Designing a minibinder for a proline-rich strand of a DUF4189 protein

A proline-rich stretch is awkward to grip. Proline has no backbone NH to donate, so a partner must find hydrogen bonds at the residues in between and cover the rings with side chains. That was the problem for a 69-residue minibinder aimed at a DUF4189 domain-containing protein from Pseudomonadota. Every structure and binding outcome here was computed, and nothing was measured.

Target: MKIARVFSGLTLILVLPNPSSSFAEGRCPPGQYPIGSSQGLLGCAPIPGAQQSQQGQGENDAPLLPPQPTGRWYSRFGALVQSKSTSVVGLSADKESAEEALADARMMCGSEGARDCETVFTYSNQCTAWLVPSVEGGGNLTGVSAGKTIREAEKNARKLCKDVTGKKCKTFYSACSKPVFEKF

Starting binder: QYGMRWLVTDSNGKSVIIDVEEIESDDDEPLYEYEVKYKNSDGEEETADGEMNSDDFETLSSVAREYLQ

Folding the sequences together gives this model.
């Protein structure tokens, strides 16, 4: 599943189109022949090679076969958490929900003794990078961002990271949480 | 959360792939986001995105019709 939308919702089967009754008199549109199936087919199917002018409208009139489900997507999520007063962090990736990702990252952060763990960043279906300056405090800034690849995430995070000494910020953490496809 | 990938084929053997996911809706009606992968006039793969209120066969077929060619 892709997160920006977060693919969810699946429907099966249906019978939604109530076609069999509608075509009970044996009529199919020109260029089609009767069929029946328990999958919810409508009772007509295209005659191969014969029906370009009798169906549909618009620029492409060829009859359509019933849509076939071919697979399922599952989104994956990650989270970055850090203690407000220390350098303790919590990190999660490849979790099945944003809530799980954040809970696991907070649990990791808290298990190292911190009691003030706060969300730094959450992401889904992409990669993240957390870059740090060579020195903490004093006008130095960390950078956290995301991208389709780790390289892109690092590029984006580097724009946010500031090292007042002039050294390049270094990658503290990077990971990807990309959607998982399950083929039928 | 998860989504579904559909294949819609016409009688000439041309087809498109539609990835569909139900998304949160403000008004309790189902709302779906889709992404269609198709070939453009130059033969290159492109994608298009949209929203729809159903993922039934009629709706999937209607979306597919716009991109078959």
């Amino acid at each position: 599943m892709k997160i920006a939308r977060v693919f969810s919702g699946l429907t099966l089967i249906l019978v939604l189109p109530n076609p069999s009754s509608s075509f009970a008199e044996g009529r199919c549109p020109p260029g089609q022949y009767p069929i029946g199936s328990s999958q919810g087919l409508l009772g007509c199917a295209p005659i191969p090679g014969a029906q370009q002018s009798q169906q549909g409208q618009g620029e492409n009139d060829a009859p359509l076969l019933p849509p076939q489900p071919t697979g399922r997507w599952y989104s994956r999520f990650g989270a970055l958490v850090q203690s407000k007063s220390t350098s303790v962090v919590g990190l999660s990736a490849d979790k099945e929900s944003a809530e799980e990702a954040l809970a696991d990252a907070r649990m990791m952060c808290g298990s190292e003794g911190a009691r003030d763990c706060e969300t730094v960043f959450t992401y889904s279906n992409q990669c993240t990078a957390w870059l740090v300056p060579s020195v903490e405090g004093g006008g130095n800034l960390t950078g956290v961002s995301a991208g389709k690849t780790i390289r892109e995430a690092e590029k984006n995070a580097r724009k946010l990271c500031k090292d007042v000494t002039g050294k390049k910020c270094k990658t503290f953490y990077s990971a990807c949480s990309k959607p998982v496809f399950e083929k039928f | 959360q998860y989504g579904m990938r559909w294949l819609v084929t016409d009688s000439n053997g041309k087809s498109v792939i539609i990835d569909v996911e139900e998304i949160e809706s403000d008004d309790d009606e189902p709302l779906y986001e889709y992404e269609v992968k198709y070939k453009n006039s130059d033969g290159e793969e492109e994608t298009a995105d949209g929203e729809m209120n159903s993922d039934d066969f009629e709706t999937l077929s209607s979306v597919a019709r716009e991109y078959l060619q």

The binder's first strand ran along target Pro63 to Trp73, while its helix lay against target Asn60 to Pro67. A script chose the substitutions, all in the binder, and applied each set to the working design, the best up to then.

1. M4V+E33T was expected to bind about as well as the starting design. The shorter Val4 kept Met4's contact with target Pro69 but no longer reached Phe184, a loss apparently tolerated. Binder position 33 had no steady contact either way. Neither substitution was kept.

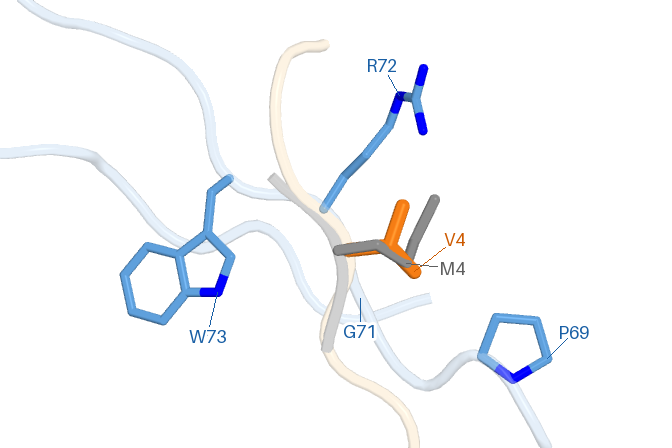
M4V near target Pro69 and Arg72, with the old side chain gray, the new one orange and target residues blue. Dashes in these pictures mark polar contacts in a single prediction; only those that persist from model to model count as bonds in the text.

2. N12D+F57M+R65F was expected to be a weaker binder and gave no reliable pose. Binder Asn12 had only grazed the target, but Phe57 had covered target Pro66 and Pro67, and Arg65 had hydrogen-bonded to the backbone of Asn60 and Ala62. A phenylalanine side chain cannot make those bonds, which may have contributed.

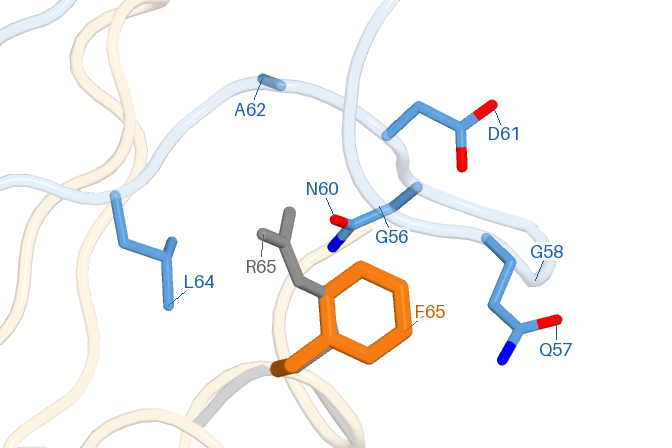
R65F overlaid near target Asn60, Asp61, Ala62 and Leu64.

3. With G3Q+D55T+L60Y, a much weaker binder was expected, and the complex could not be modelled confidently. Binder Gly3 had paired with the backbone of target Trp73, Leu60 had rested on Pro67, and Asp55 had lacked a steady contact. Tyrosine might have crowded the proline, but no substitution was tested alone.

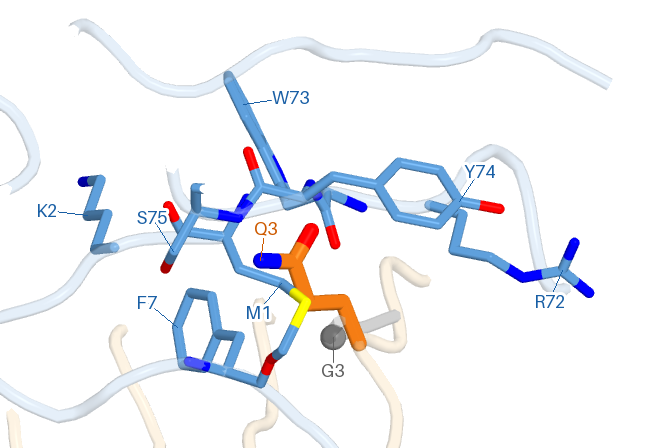
G3Q overlaid near target Arg72, Trp73 and Tyr74.

4. Q1V+W6L+L68I was expected to be a weaker binder, again without a dependable pose. Binder Gln1 and Leu68 had been marginal contacts, whereas Trp6 had spanned target Pro67, Gln68 and Pro69. Aromatic faces stack well on proline, so losing the ring was a plausible cause.

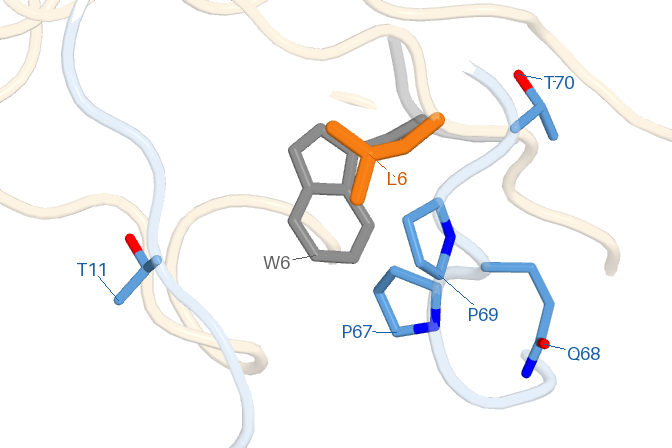
W6L overlaid near target Pro67, Gln68 and Pro69.

5. D19E+E22R left predicted binding essentially unchanged. On the binder's second strand, Glu19 brushed target Trp73 just as Asp19 had, and the charge reversal at position 22 made no lasting contact. The starting sequence remained the working design.

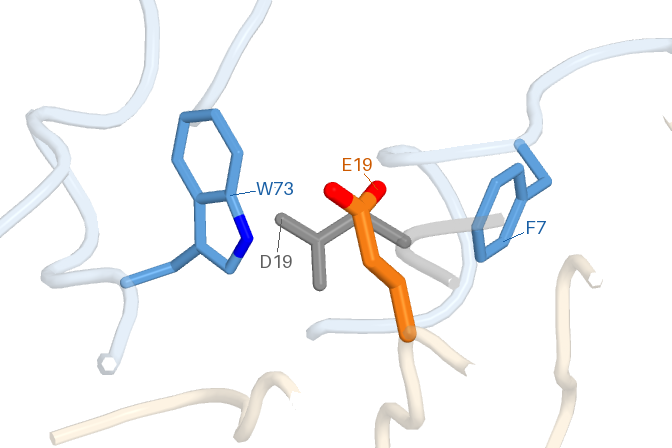
D19E near target Phe7 and Trp73.

6. A weaker binder was expected from D55P+D56S+L68N. Binder position 55 stayed off the target, Ser56 lost a faint contact with target Leu16, and Asn68 grazed Leu64 but no longer Asn60. Binder Glu33 newly met target Ile3. These small changes did not explain the decline.

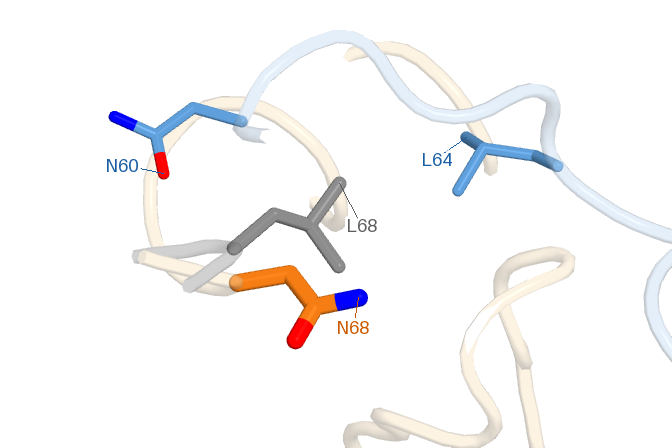
L68N near target Asn60 and Leu64.

7. E35W+L68Q was also expected to be a weaker binder, and its placement was uncertain. Glu35, on the binder's third strand, had made no steady contact, and Leu68 had only skimmed target Asn60 and Leu64. The contacts offered no clear cause, though each design that replaced Leu68 had fared worse.

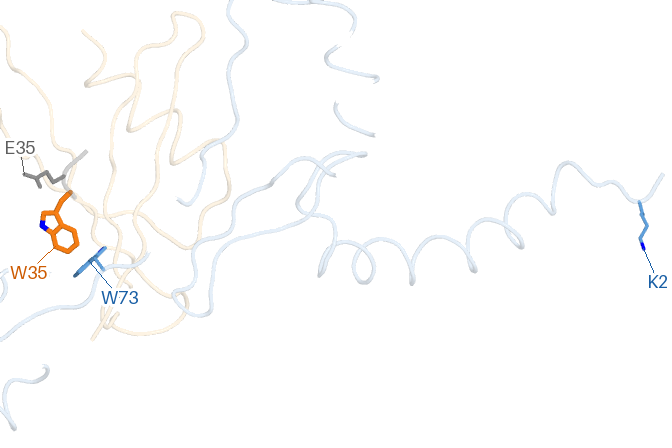
E35W near target Lys2 and Trp73.

8. M4P+R65K was expected to match the working design. Binder Pro4 gave up target Pro69 and Phe184 for slight contact with Gly71 and Arg72. Lys65 stayed against Leu64 but lost arginine's backbone hydrogen bonds and its contact with Asp61. Why this cost so little was unclear. The pair was not kept.

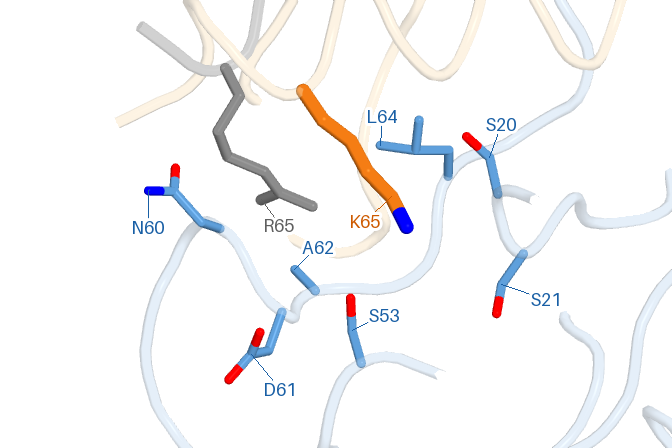
R65K near target Asn60, Asp61, Ala62 and Leu64.

9. R5Y+D10E+L60Q was expected to be a far weaker binder, with no trustworthy pose. All three positions had been engaged: binder Arg5 with the backbone of target Thr70 and Gly71 and with Phe181, Asp10 with Ala62, and Leu60 with Pro67. Polar glutamine probably suited a proline ring less well than leucine, but the effects could not be separated.

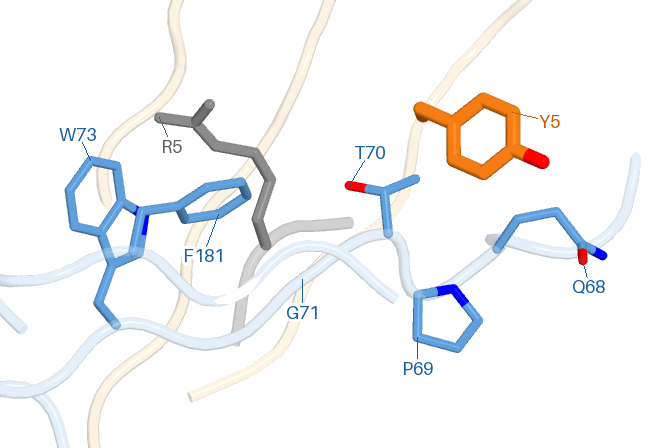
R5Y overlaid near target Thr70, Gly71 and Phe181.

10. W6Y+L7T+S62L was expected to be a stronger binder and became the working design. Binder Thr7 kept leucine's backbone pairing with target Gln68 and added a hydrogen bond and packing with Thr70, plausibly because its small hydroxyl side chain suited that polar neighbor. Tyr6 held Gln68 and Pro69 but released Pro67, and position 62 stayed off the target. In the shifted pose, binder Arg5 lost a hydrogen bond to Thr70, and Phe57 left Pro66.

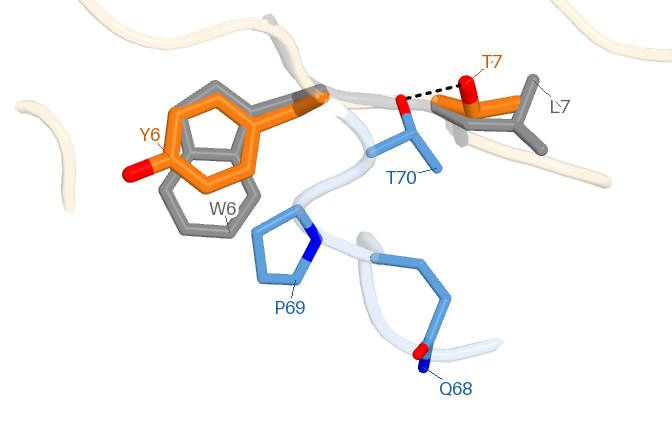
W6Y+L7T overlaid near target Gln68, Pro69 and Thr70.

11. For T7S+S25A+F57A, no real change in binding was expected, and the set was dropped. Binder Ser7 still paired with target Gln68 but lost Thr70, so that contact seemed dispensable here. Ala57 still touched Pro67, suggesting that this helix position needed no ring. Loop position 25 remained unengaged.

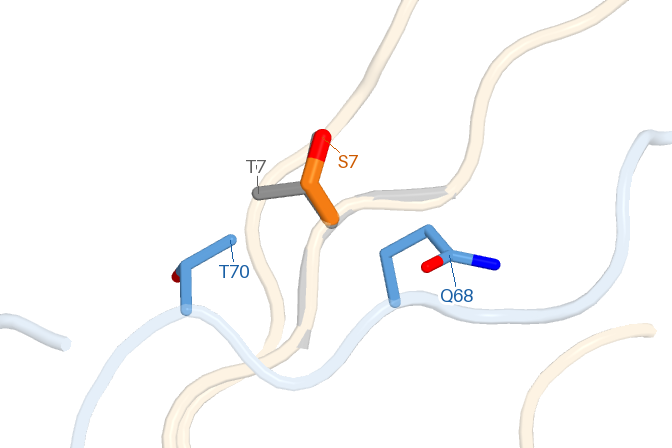
T7S overlaid near target Gln68 and Thr70.

12. T7Y+D10I was expected to be a much weaker binder and yielded no credible pose. It put a large ring where binder Thr7 had met target Thr70, and a branched hydrophobe where Asp10 had met Ala62. Leucine, threonine and serine had all fitted at position 7, so tyrosine may have been too bulky, though Ile10 could equally have been responsible.

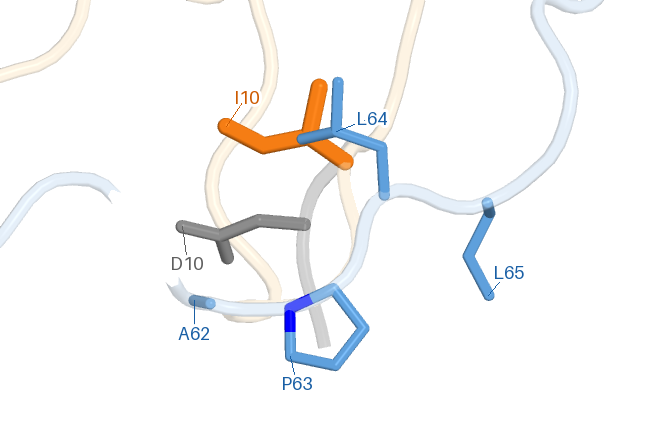
D10I overlaid near target Ala62, Pro63, Leu64 and Leu65.

13. G3F+F57R was expected to make a stronger binder, and both substitutions were carried forward. Binder Phe3 retained glycine's backbone pairing with target Trp73 and added packing against Trp73 and Pro179. Filling that hydrophobic space was a likely benefit, although Arg57, still on Pro67, may have shared the credit. Nearby, binder Gln1 left target Arg72 to pair with Ser75, while Tyr2 traded a backbone bond with Trp73 for packing on Arg72.

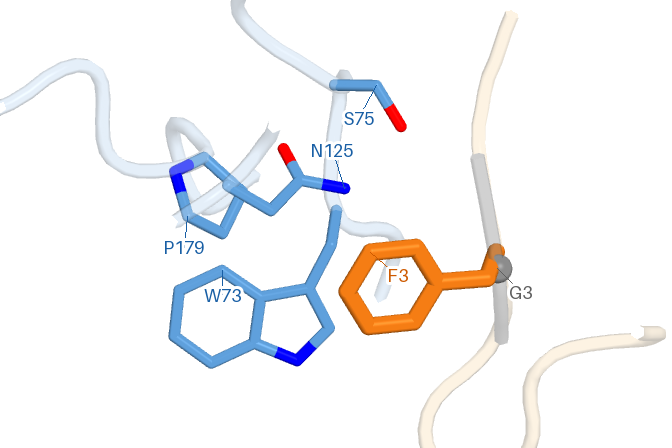
G3F overlaid near target Trp73, Ser75 and Pro179.

14. From D49Q+M52I+E58S, a stronger binder was expected, and it became the working design. None of the new residues contacted the target steadily, and Gln49 even gave up a salt bridge with target Lys148. As the pose moved, binder Tyr6 regained Pro67, Arg65 packed against Asp61, and Leu60 left Pro67. Any benefit was presumably indirect.

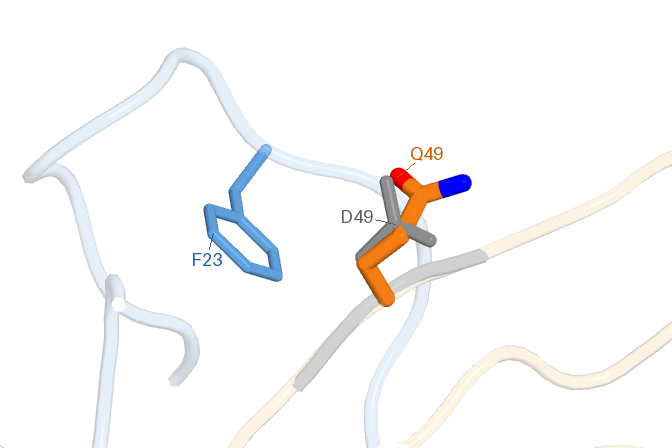
D49Q overlaid near target Phe23.

15. D27E+D56R+T59R was expected to be neither a stronger nor a weaker binder and was set aside. Binder position 27 lost a glancing contact with target Lys2, and the new arginines, like their predecessors, found no steady partner. Binder Glu33 picked up target Phe7 without evident benefit.

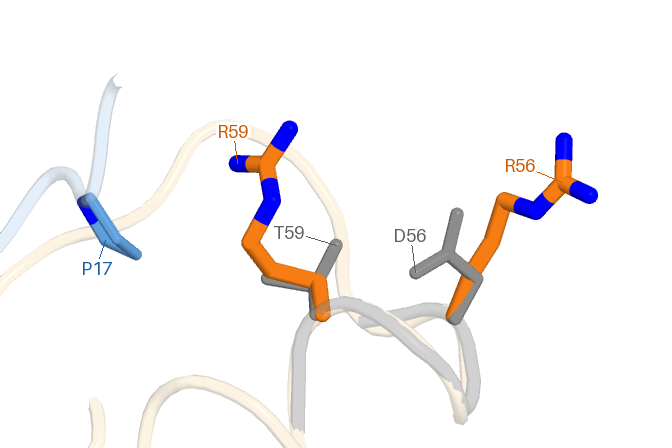
T59R and D56R overlaid near target Pro17.

16. M4A+R65K was expected to be a far weaker binder. Binder Met4 had packed against target Arg72 and Phe184, whereas alanine only grazed Gly71 and Arg72. Lys65 kept Leu64 but lost Asn60, Asp61 and Ala62. Binder Glu21 also lost its hydrogen bond to target Asn125, while Arg5 gained Trp73. Since R65K had been tolerated in design 8, its partner substitution or the changed background probably mattered.

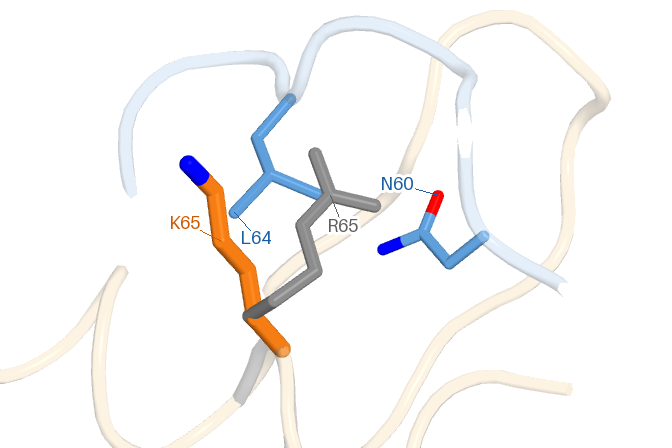
R65K overlaid near target Asn60 and Leu64.

17. Predicted binding held level with D10G+G50K+Y67F, which was not adopted. Binder Gly10 exchanged packing on target Ala62 for light contact with Pro63 and Leu64, and positions 50 and 67 stayed clear. Elsewhere, binder Glu33 formed a salt bridge with target Lys148, Leu60 returned to Pro67, and Leu62 met Tyr33, perhaps offsetting the loss.

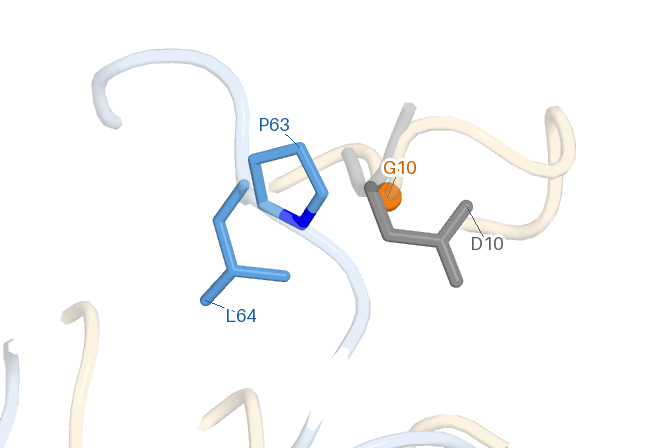
D10G overlaid near target Pro63 and Leu64.

18. R5L+D19M+L62I was expected to be a much weaker binder. Binder Leu5 preserved arginine's backbone pairing and Phe181 contact and added packing on target Thr70, while position 62 remained unengaged. Met19 still lay against target Trp73 but lost aspartate's hydrogen bond to it. Binder Glu21 lost Asn125, and Leu60 regained Pro67. Extra packing apparently could not replace the polar interactions.

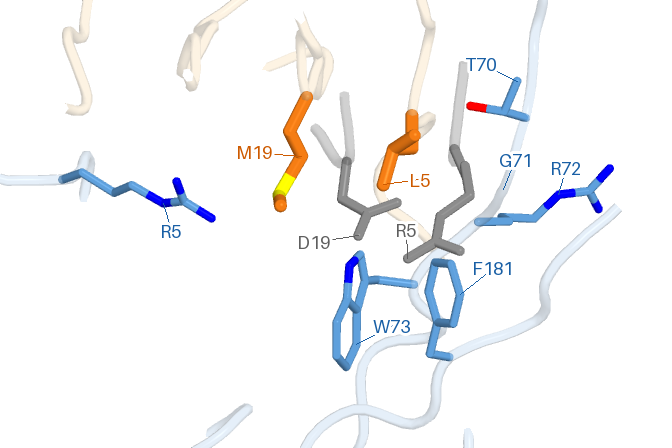
R5L and D19M near target Thr70, Gly71, Trp73 and Phe181.

Design 14 was the best overall, carrying G3F+W6Y+L7T+D49Q+M52I+F57R+E58S+S62L. It had a confidently modelled interface and was expected to be a much stronger binder than the start.

Final binder: QYFMRYTVTDSNGKSVIIDVEEIESDDDEPLYEYEVKYKNSDGEEETAQGEINSDDRSTLSLVAREYLQ

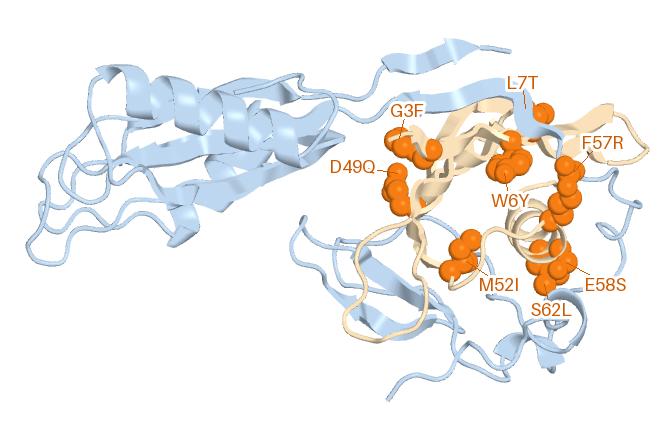
The final complex, with the target pale blue, the binder pale orange and side chains differing from the start as orange spheres.

The predictions favored a binder whose first strand paired with the target backbone, through positions 1, 3, 5, 7, 9 and 11, from Ser75 back to Pro63. On that strand they favored aromatic rings at position 3, against target Trp73 and Pro179, and at position 6, across Pro67 to Pro69. Threonine suited position 7 beside target Thr70, with serine tolerated.

Around the strand, the favored polar contacts joined binder Asp19 to target Trp73, Glu21 to Asn125, and Arg65 to the backbone of Asn60 and Ala62. Binder Arg57 bonded to the Pro67 backbone in the final model, though that position had also accepted alanine.

The predictions argued for caution over replacing binder Arg5, Leu60 or Leu68, enlarging position 7 or 10, or shortening Met4 and Arg65 together in the final design. All of these substitutions came in groups, so the preference at any single position remained an inference.